Q: The target is a putative PadR family transcriptional regulator from Actinomycetes, and the binder is a nanobody.

Target sequence: MADQTWPGDWLRGPLVLAVMRILLDGPTYGYAIGTRLEEAGLGSIKGGTLYPLLSRLDASGLVVTQWEQGEGGPGRKYFELTPEGRADFAARSAQWCEFARLTTTFIGEAGS

Starting nanobody: QVKLEESGGGLVQAGGSLRLSCAASERTVVLLDMAWFRQAPGAEREFVAVITSTRLRTYYADSVKGRFTISRDNAKVTVYLQMNNLKREDTAVYFCAVEDPERGDGFNDKFGYWGQGTQVTVSS

Predicted starting complex, target first:
Amino acid sequence: MADQTWPGDWLRGPLVLAVMRILLDGPTYGYAIGTRLEEAGLGSIKGGTLYPLLSRLDASGLVVTQWEQGEGGPGRKYFELTPEGRADFAARSAQWCEFARLTTTFIGEAGS
Amino acid sequence: QVKLEESGGGLVQAGGSLRLSCAASERTVVLLDMAWFRQAPGAEREFVAVITSTRLRTYYADSVKGRFTISRDNAKVTVYLQMNNLKREDTAVYFCAVEDPERGDGFNDKFGYWGQGTQVTVSS
């Protein structure tokens, strides 16, 4: 389970929701998001996929990206879900869950 | 390939002002954080200012806070550093930098694209 590799086409849709789901638990860093995705069984998500996704969420107003204050300059870049992002997650996750339920049922009919 | 070109450096008397500009070759840079660093002779390169891509949040080194202002113009794919009340300690080569999404989360490692630098010299 933890070392699953999924087709990239399958992850494109739900990966955004998975990232936002992680951010519901509070602000965190890109490394920690990657770790949580892997622990959830979604595979090892590369920075070239994860950071552009976070940037698009920020541009849409769903995530805030900030540099933490460090000694002598900024520390790590961290990400936080906005109130708009929480609302968007609630709506889109409900929509995704229904889509996944219908799709799974329909595809499963071929196996019966 | 991202190319960065700084301009606006020069010689200025203490208390004076300069405005640095840095133009990027690729429009995709508007999606990335942009920063200024500086390096005095014999010193390590140090952070000066950073501006984020979307909300235009700004962060400054303590030594320049209140005197320097970073801004960006995404239509021109350009970042600026307005330097006021310049001091002799501000003398350095100033480098424009842009983040590389493939790098880690740490600020010192995040910037993968750099300009050639522009000299700023503050005379007493």
């Amino acid at each position: 389970m933890a070392d699953q590799t999924w087709p990239g086409d399958w992850l494109r849709g739900p990966l955004v929701l998975a990232v936002m789901r992680i951010l519901l638990d509070g602000p965190t860093y890109g490394y920690a998001i990657g770790t949580r995705l892997e622990e959830a069984g979604l595979g090892s998500i590369k920075g070239g996929t994860l950071y552009p996704l976070l940037s698009r969420l920020d541009a849409s107003g769903l995530v805030v990206t900030q540099w933490e204050q460090g000694e002598g300059g900024p520390g790590r870049k961290y990400f936080e879900l906005t109130p708009e992002g929480r609302a968007d997650f609630a709506a889109r996750s409900a929509q995704w869950c229904e889509f996944a339920r219908l799709t799974t049922t329909f595809i499963g009919e071929a196996g019966s | 390939q991202v190319k960065l070109e700084e301009s606006g450096g020069g010689l200025v008397q203490a208390g004076g002002s300069l405005r640095l500009s840095c133009a990027a070759s690729e429009r995709t840079v508007v999606l990335l954080d942009m920063a200024w660093f500086r390096q005095a002779p014999g010193a390590e390169r140090e952070f000066v200012a950073v501006i984020t891509s979307t909300r235009l949040r700004t962060y400054y080194a303590d030594s320049v806070k209140g005197r320097f202002t970073i801004s960006r113009d995404n239509a021109k794919v350009t970042v600026y550093l307005q330097m006021n009340n310049l001091k002799r300690e501000d003398t350095a080569v100033y480098f424009c930098a842009v983040e590389d999404p493939e790098r880690g989360d740490g600020f010192n490692d995040k910037f993968g694209y750099w300009g050639q630098g522009t000299q700023v010299t503050v005379s007493s």

How does the starting design sit?

A: Every structure and binding outcome here is a prediction from modeling, not a measurement. Numbering is sequential along each chain, without an antibody scheme.

The nanobody covers a pair of target strands and the neighboring helices. Its Tyr59, Phe107, Lys110 and Phe111 gather around target Trp67. Its Asp33 hydrogen-bonds to that tryptophan and, like its Glu99, forms a salt bridge with target Lys77. In CDR3, Asp105 hydrogen-bonds to target Tyr51 and the backbone of target Gly30, Tyr31 and Lys77. In CDR2, Thr54 and Arg55 engage target Asp58, while framework Phe47 rests against target Gly73 and Pro74. This design is the initial reference, and each step is compared with the reference of the moment.

Q: What happens when nanobody Lys110 goes to Tyr?

A: The mutation is predicted to be strongly deleterious, so the reference stands. Lys110 lies against target Trp67, but with tyrosine the complex cannot be modeled reliably. A rigid ring may fit poorly where a flexible chain fits, though no contacts are available to confirm this.

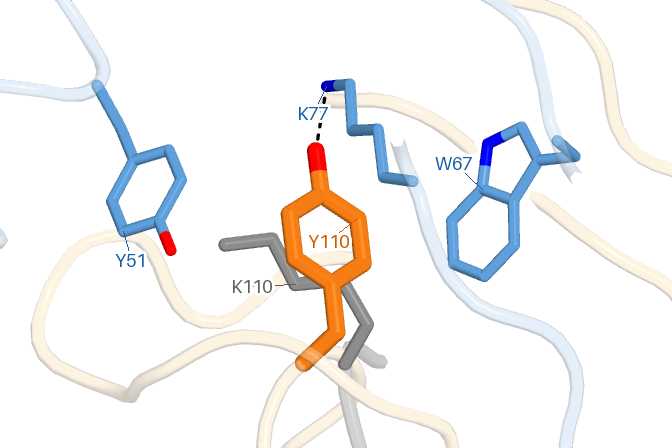
Lys110 to Tyr near target Tyr51, Trp67 and Lys77, with the old side chain gray, the new one orange and target residues blue. Each close-up shows one of several predicted models, with close polar atoms joined by dashes; a bond that most other predictions lack is treated as absent in the text.

Q: What about Glu102 to Tyr, in CDR3?

A: This is predicted to be strongly beneficial and becomes the reference. The glutamate touches target Gly47 and hydrogen-bonds to the backbone of Gly48, whereas tyrosine lies against target Gly48 and Pro52. Glycine and proline offer an uncharged surface that plausibly suits a flat ring. CDR2 also shifts: Arg57 gains hydrogen bonds to target Thr65 and Gln66, while Arg55 loses its salt bridge.

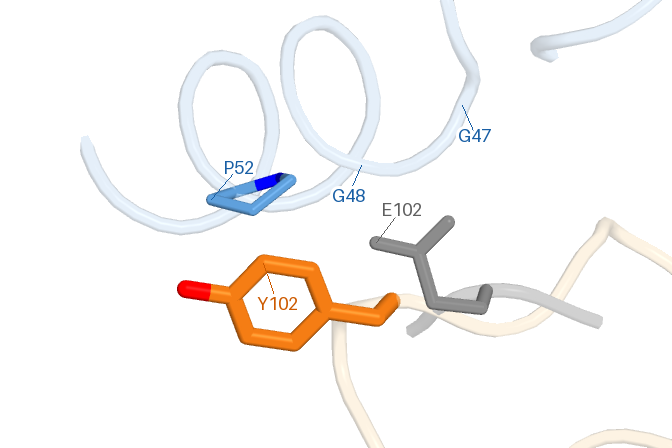
Glu102 to Tyr beside target Gly47, Gly48 and Pro52.

Q: And Leu31 to Phe together with Arg55 to Leu?

A: The pair is predicted to be beneficial, and both mutations enter the reference. Phe31 settles against target Ala59, which leucine only grazes. Leu55 keeps the arginine's contact with target Val64, and nanobody Thr54 now reaches that valine too. Nonpolar side chains seem suited to these nonpolar partners, but neither mutation can take the credit alone.

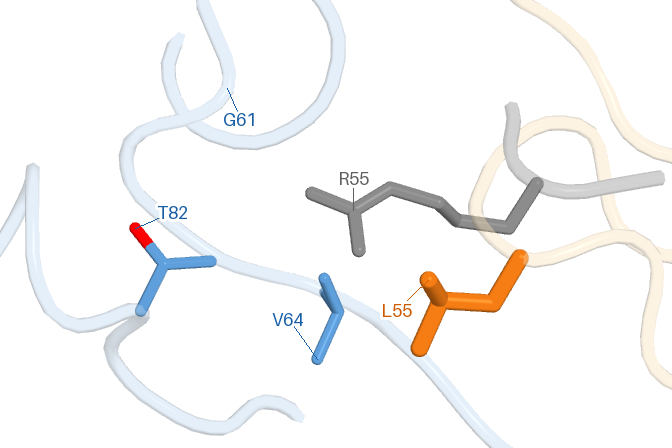
Arg55 to Leu with target Gly61, Val64 and Thr82.

Q: How does Arg57 to Val fare in CDR2?

A: It is predicted to be highly deleterious and is dropped. Arg57 lies along target Gln66, hydrogen-bonding to it and to the backbone of Thr65. Valine makes no lasting contact, probably because it lacks both the reach and the hydrogen-bond donors. Nanobody Thr54 also loses target Val64.

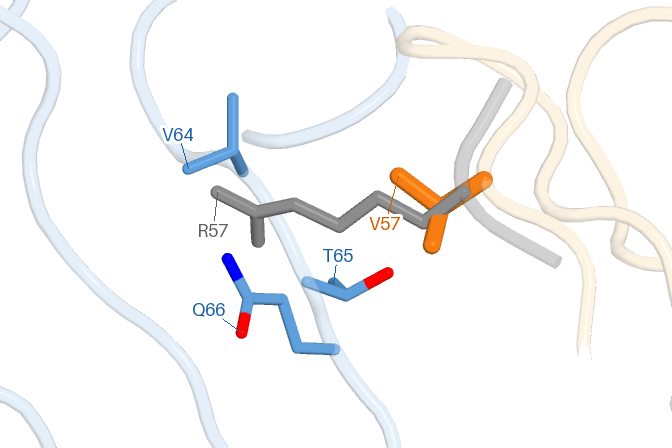
Arg57 to Val beside target Val64, Thr65 and Gln66.

Q: In the same loop, what does Thr54 to Ser do?

A: The change is predicted to be beneficial, and the reference takes it up. Serine keeps the hydrogen bond to target Asp58 and the contact with Val64, and adds a hydrogen bond to the backbone of target Thr65. Shedding a methyl group may let the residue sit closer to the strand.

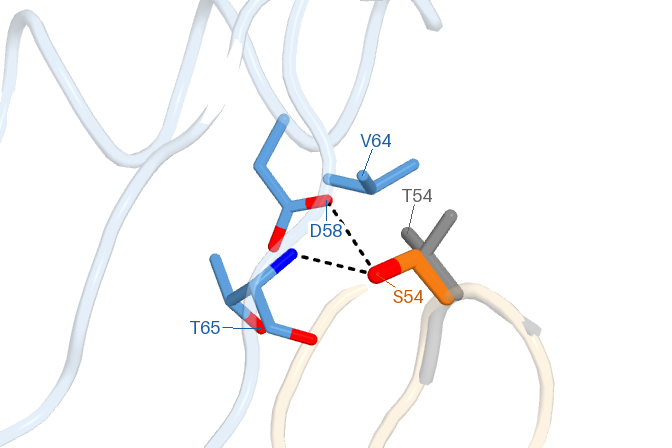
Thr54 to Ser among target Asp58, Val64 and Thr65.

Q: What follows from Tyr59 to Pro in the nanobody?

A: A strongly deleterious effect is predicted, leaving the reference unchanged. Tyr59 rests against target Trp67 and hydrogen-bonds to its backbone, while the proline variant has no dependable placement. Proline removes the aromatic ring and hydroxyl, and may also distort the nanobody's own strand.

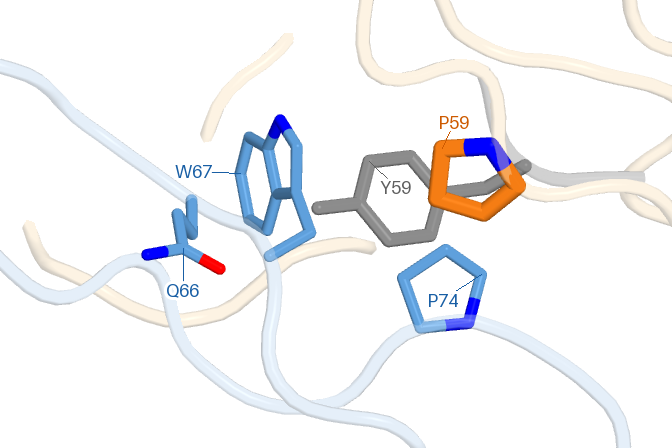
Tyr59 to Pro near target Gln66, Trp67 and Pro74.

Q: Suppose Gly104 goes to Glu, in CDR3?

A: That is predicted to be very deleterious and is not kept. Both residues only brush target Tyr51, but the neighbors change: Tyr102 loses target Gly48, and Asp105 loses its packing against target Gly30 and Arg76. Nanobody Phe111 regains contact with target Trp67. Glycine may permit a loop shape that glutamate disturbs.

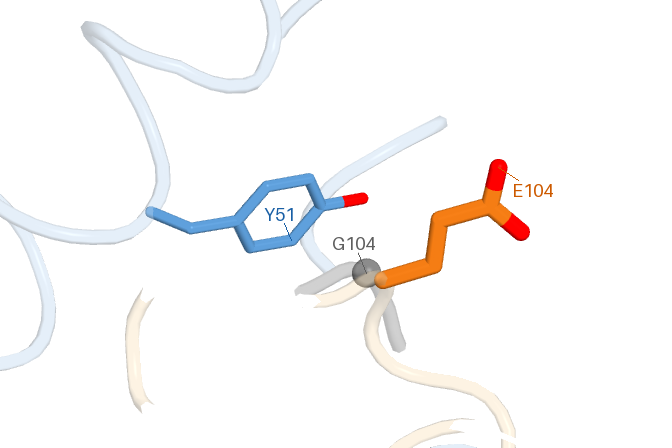
Gly104 to Glu beside target Tyr51.

Q: What about Pro101 to Leu with Phe107 to Leu, also in CDR3?

A: Together they are predicted to be strongly deleterious, so neither stays. Leu101 presses against target Ser55, which proline only skims. Leu107 retains phenylalanine's contacts with target Trp67 and Pro74 and its backbone hydrogen bond to Gly75. Nanobody Ser54, however, loses its bond to target Thr65. Lost loop rigidity or the missing ring could be responsible.

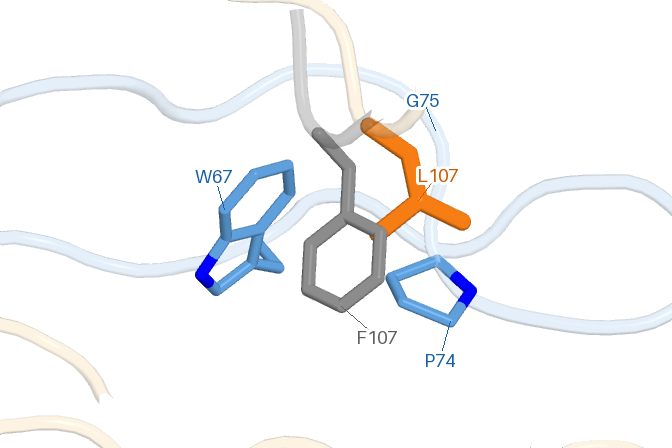
Phe107 to Leu with target Trp67, Pro74 and Gly75.

Q: And if Phe107 to Leu comes with Leu32 to Asn, in CDR1?

A: This combination is also predicted to be strongly deleterious and is set aside. Leu32 lightly touches target Ser55, and asparagine has no consistent partner. Leu107 again keeps the old contacts, and nanobody Val50 and Tyr59 even gain some. The contacts do not explain the decline, and the shared Leu107 is only a suspect.

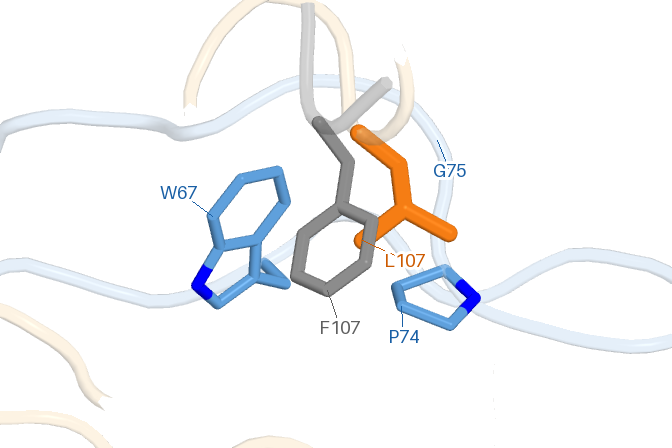
Phe107 to Leu, from the variant carrying Asn32, beside target Trp67, Pro74 and Gly75.

Q: Back in CDR2, how does Ser54 to Ile do?

A: The prediction is a heavily deleterious change, so serine remains. Isoleucine leans against target Asp58 but gives up the hydrogen bonds to Asp58 and Thr65, along with the Val64 contact. Nanobody Arg57 also stops packing against target Gln66. With serine ahead of both threonine and isoleucine, the site appears to want a small residue with a hydroxyl.

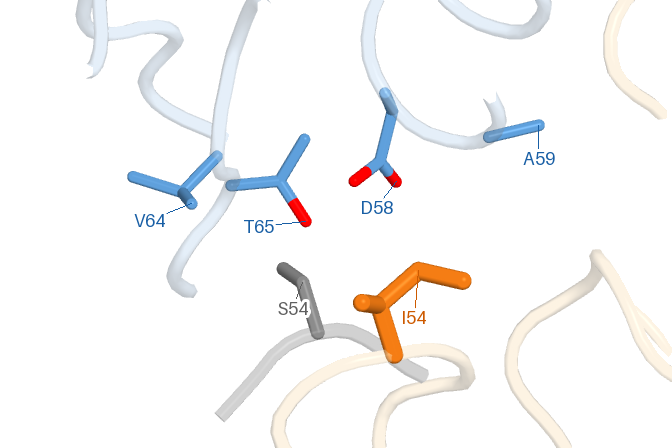
Ser54 to Ile among target Asp58, Ala59, Val64 and Thr65.

Q: What of nanobody Phe31 to Ser along with Arg103 to Lys?

A: The pair is predicted to be neutral, and the reference is retained. Ser31 still meets target Ala59, and Lys103, like the arginine, hardly reaches target Tyr51. Unless the effects cancel, neither side chain seems critical.

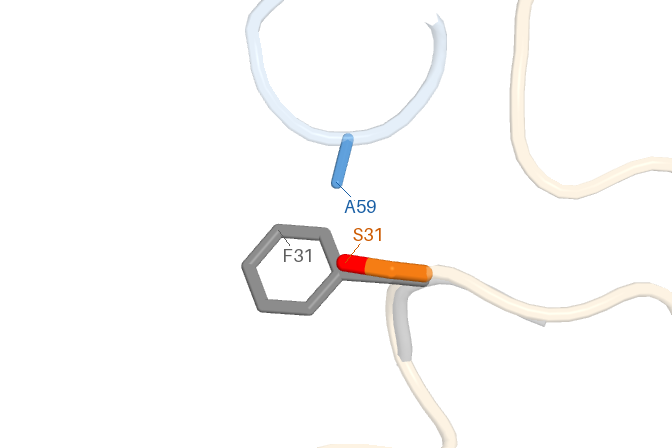
Phe31 to Ser beside target Ala59.

Q: What does Ser53 to Lys bring to CDR2?

A: It is predicted to be strongly deleterious and is discarded. Serine makes only slight contact with target Asp58, and lysine forms a salt bridge with it. But the new positive charge also lies near target Lys77, and nanobody Ser54 loses its bond to target Thr65. Repulsion and displacement probably outweigh the salt bridge.

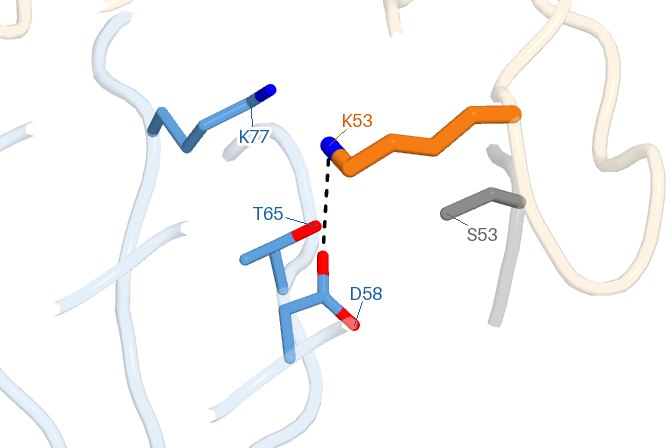
Ser53 to Lys near target Asp58, Thr65 and Lys77.

Q: And nanobody Phe31 to Tyr?

A: This one is predicted to be neutral, so phenylalanine stays. Either ring rests against target Ala59, and the hydroxyl finds no partner. Nanobody Tyr102 loses target Gly48 without evident cost. Together with the serine variant, this suggests that position 31 is tolerant.

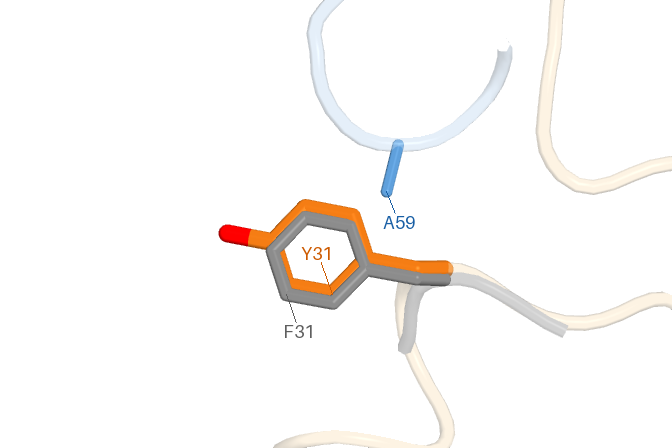
Phe31 to Tyr beside target Ala59.

Q: How about nanobody Leu55 to Val with Phe107 to His?

A: These mutations are predicted to be strongly deleterious as a pair, and neither is carried forward. Val55 loses target Val64 and only grazes Asp58. His107 keeps target Pro74 and Gly75 and adds a hydrogen bond to the Pro74 backbone, but leaves Trp67. Nanobody Ser54 also loses its bond to target Thr65. Reduced nonpolar packing at either mutated site could account for the result.

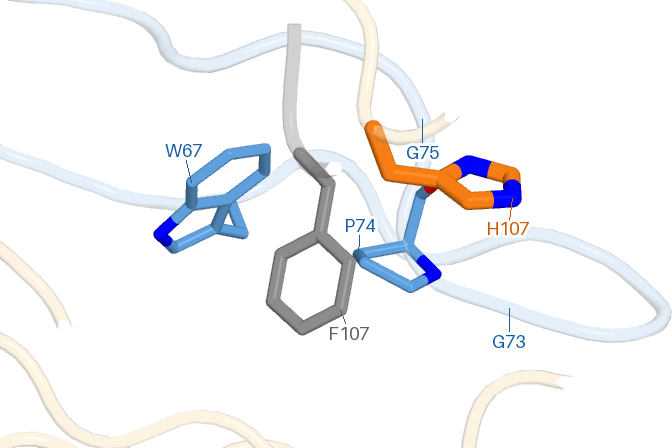
Phe107 to His with target Trp67, Gly73, Pro74 and Gly75.

Q: What happens with nanobody Asp33 to Trp and Pro101 to Tyr?

A: A severely deleterious outcome is predicted, and the reference holds. Asp33 bonds to target Trp67 and Lys77, while Pro101 sits lightly by target Tyr51, Pro52 and Ser55. The variant yields no trustworthy complex. Losing the salt bridge or crowding in the large rings are both plausible causes.

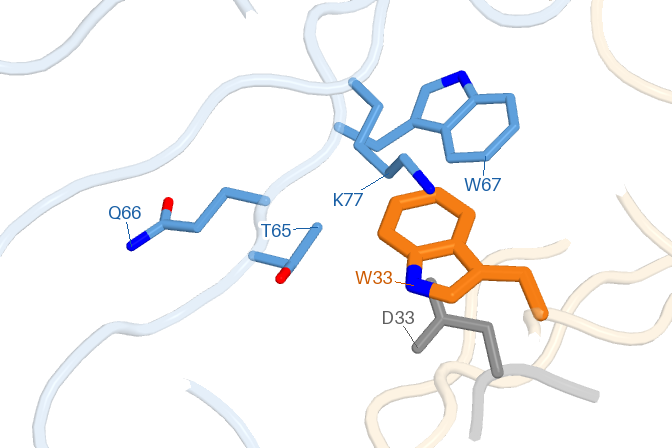
Asp33 to Trp near target Thr65, Gln66, Trp67 and Lys77.

Q: And nanobody Arg57 to Ile with Tyr102 to Met?

A: The combination is predicted to be strongly deleterious and is left behind. It removes the arginine that bonds to target Thr65 and Gln66 and the ring covering target Gly48 and Pro52, and the binding mode becomes uncertain. The earlier Val57 result suggests that losing arginine could suffice, so methionine's own effect is unknown.

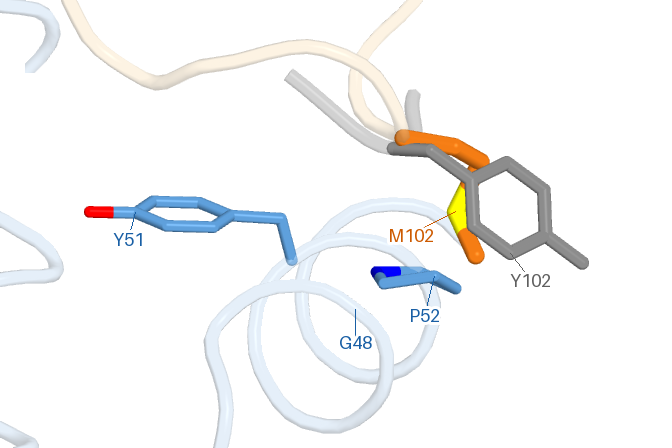
Tyr102 to Met, laid onto the reference pose, with target Gly48, Tyr51 and Pro52.

Q: What about nanobody Asp33 to Asn with Phe107 to Leu?

A: This step is predicted to be highly deleterious, so the reference is unchanged, and the variant cannot be placed with confidence. Asparagine resembles aspartate in shape but lacks the charge to pair with target Lys77. Since leucine also replaces the ring against target Trp67 and Pro74, the charge alone cannot be blamed.

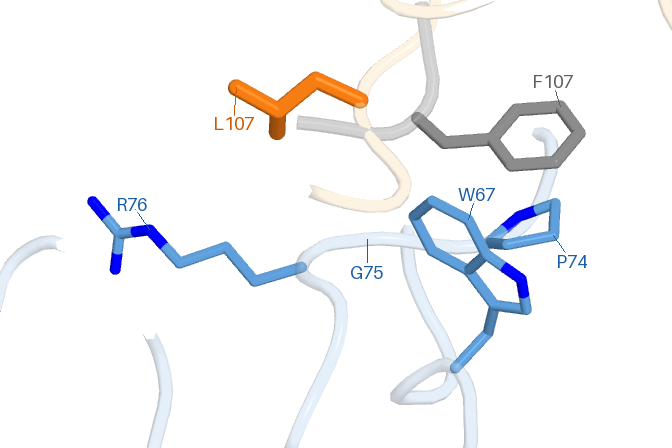
Phe107 to Leu, laid onto the reference pose, with target Trp67, Pro74, Gly75 and Arg76.

Q: How does nanobody Tyr59 to Arg fare?

A: Arginine is predicted to be strongly deleterious and is not adopted. Tyrosine's packing and hydrogen bond with target Trp67 give way to an unresolved binding mode. Arginine suits a strand better than proline does, so the two results together suggest that tyrosine's side chain itself matters.

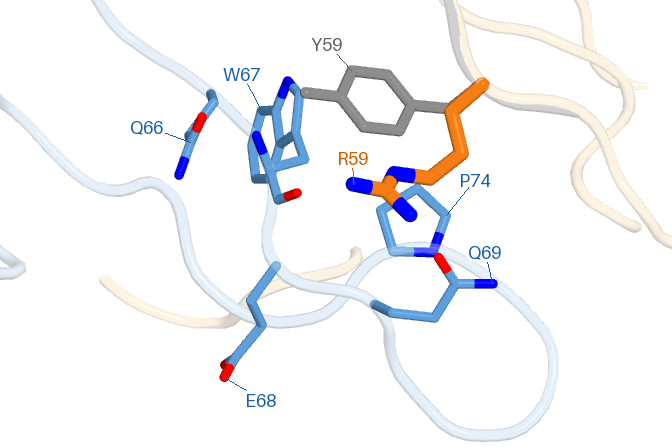
Tyr59 to Arg, laid onto the reference pose, with target Gln66, Trp67, Glu68, Gln69 and Pro74.

Q: Which design comes out best overall?

A: It is the one carrying Leu31 to Phe, Thr54 to Ser, Arg55 to Leu and Glu102 to Tyr. Its interface is modeled with confidence, and it is predicted to bind far better than the start.

Final nanobody: QVKLEESGGGLVQAGGSLRLSCAASERTVVFLDMAWFRQAPGAEREFVAVITSSLLRTYYADSVKGRFTISRDNAKVTVYLQMNNLKREDTAVYFCAVEDPYRGDGFNDKFGYWGQGTQVTVSS

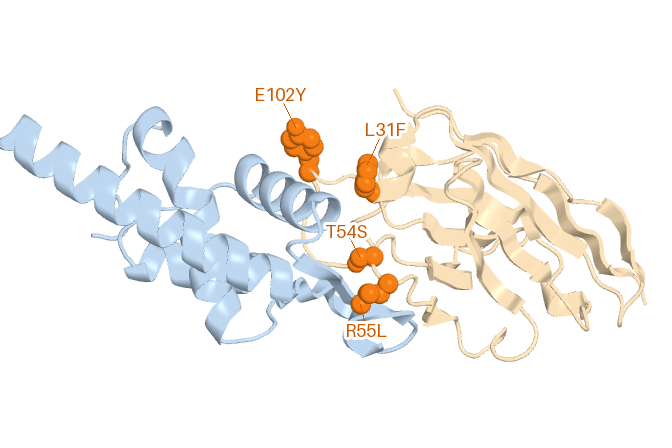
The whole final complex, with the target pale blue, the nanobody pale orange and side chains that differ from the start as orange spheres.

Q: What does this target want from a binder?

A: The predictions favor an aromatic ring at nanobody position 102, over target Gly48 and Pro52, and retaining nanobody Tyr59 and Lys110 against target Trp67. Along that target strand they favor a small hydroxyl residue at nanobody position 54 and a long hydrogen-bond donor, arginine, at 57.

Nanobody Leu55 against target Val64, Phe107 against target Trp67 and Pro74, and Asp33 opposite target Lys77 also look worth keeping, though they are only changed in pairs. Nanobody Phe47, Glu99 and Asp105 contribute contacts but go untested, and position 31 appears flexible in what it accepts.

The predictions disfavor branched nonpolar residues at nanobody positions 54 and 57, a lysine at 53 near target Lys77, and glutamate in place of Gly104. A new salt bridge or contact seems of little value when it unsettles the interactions around it.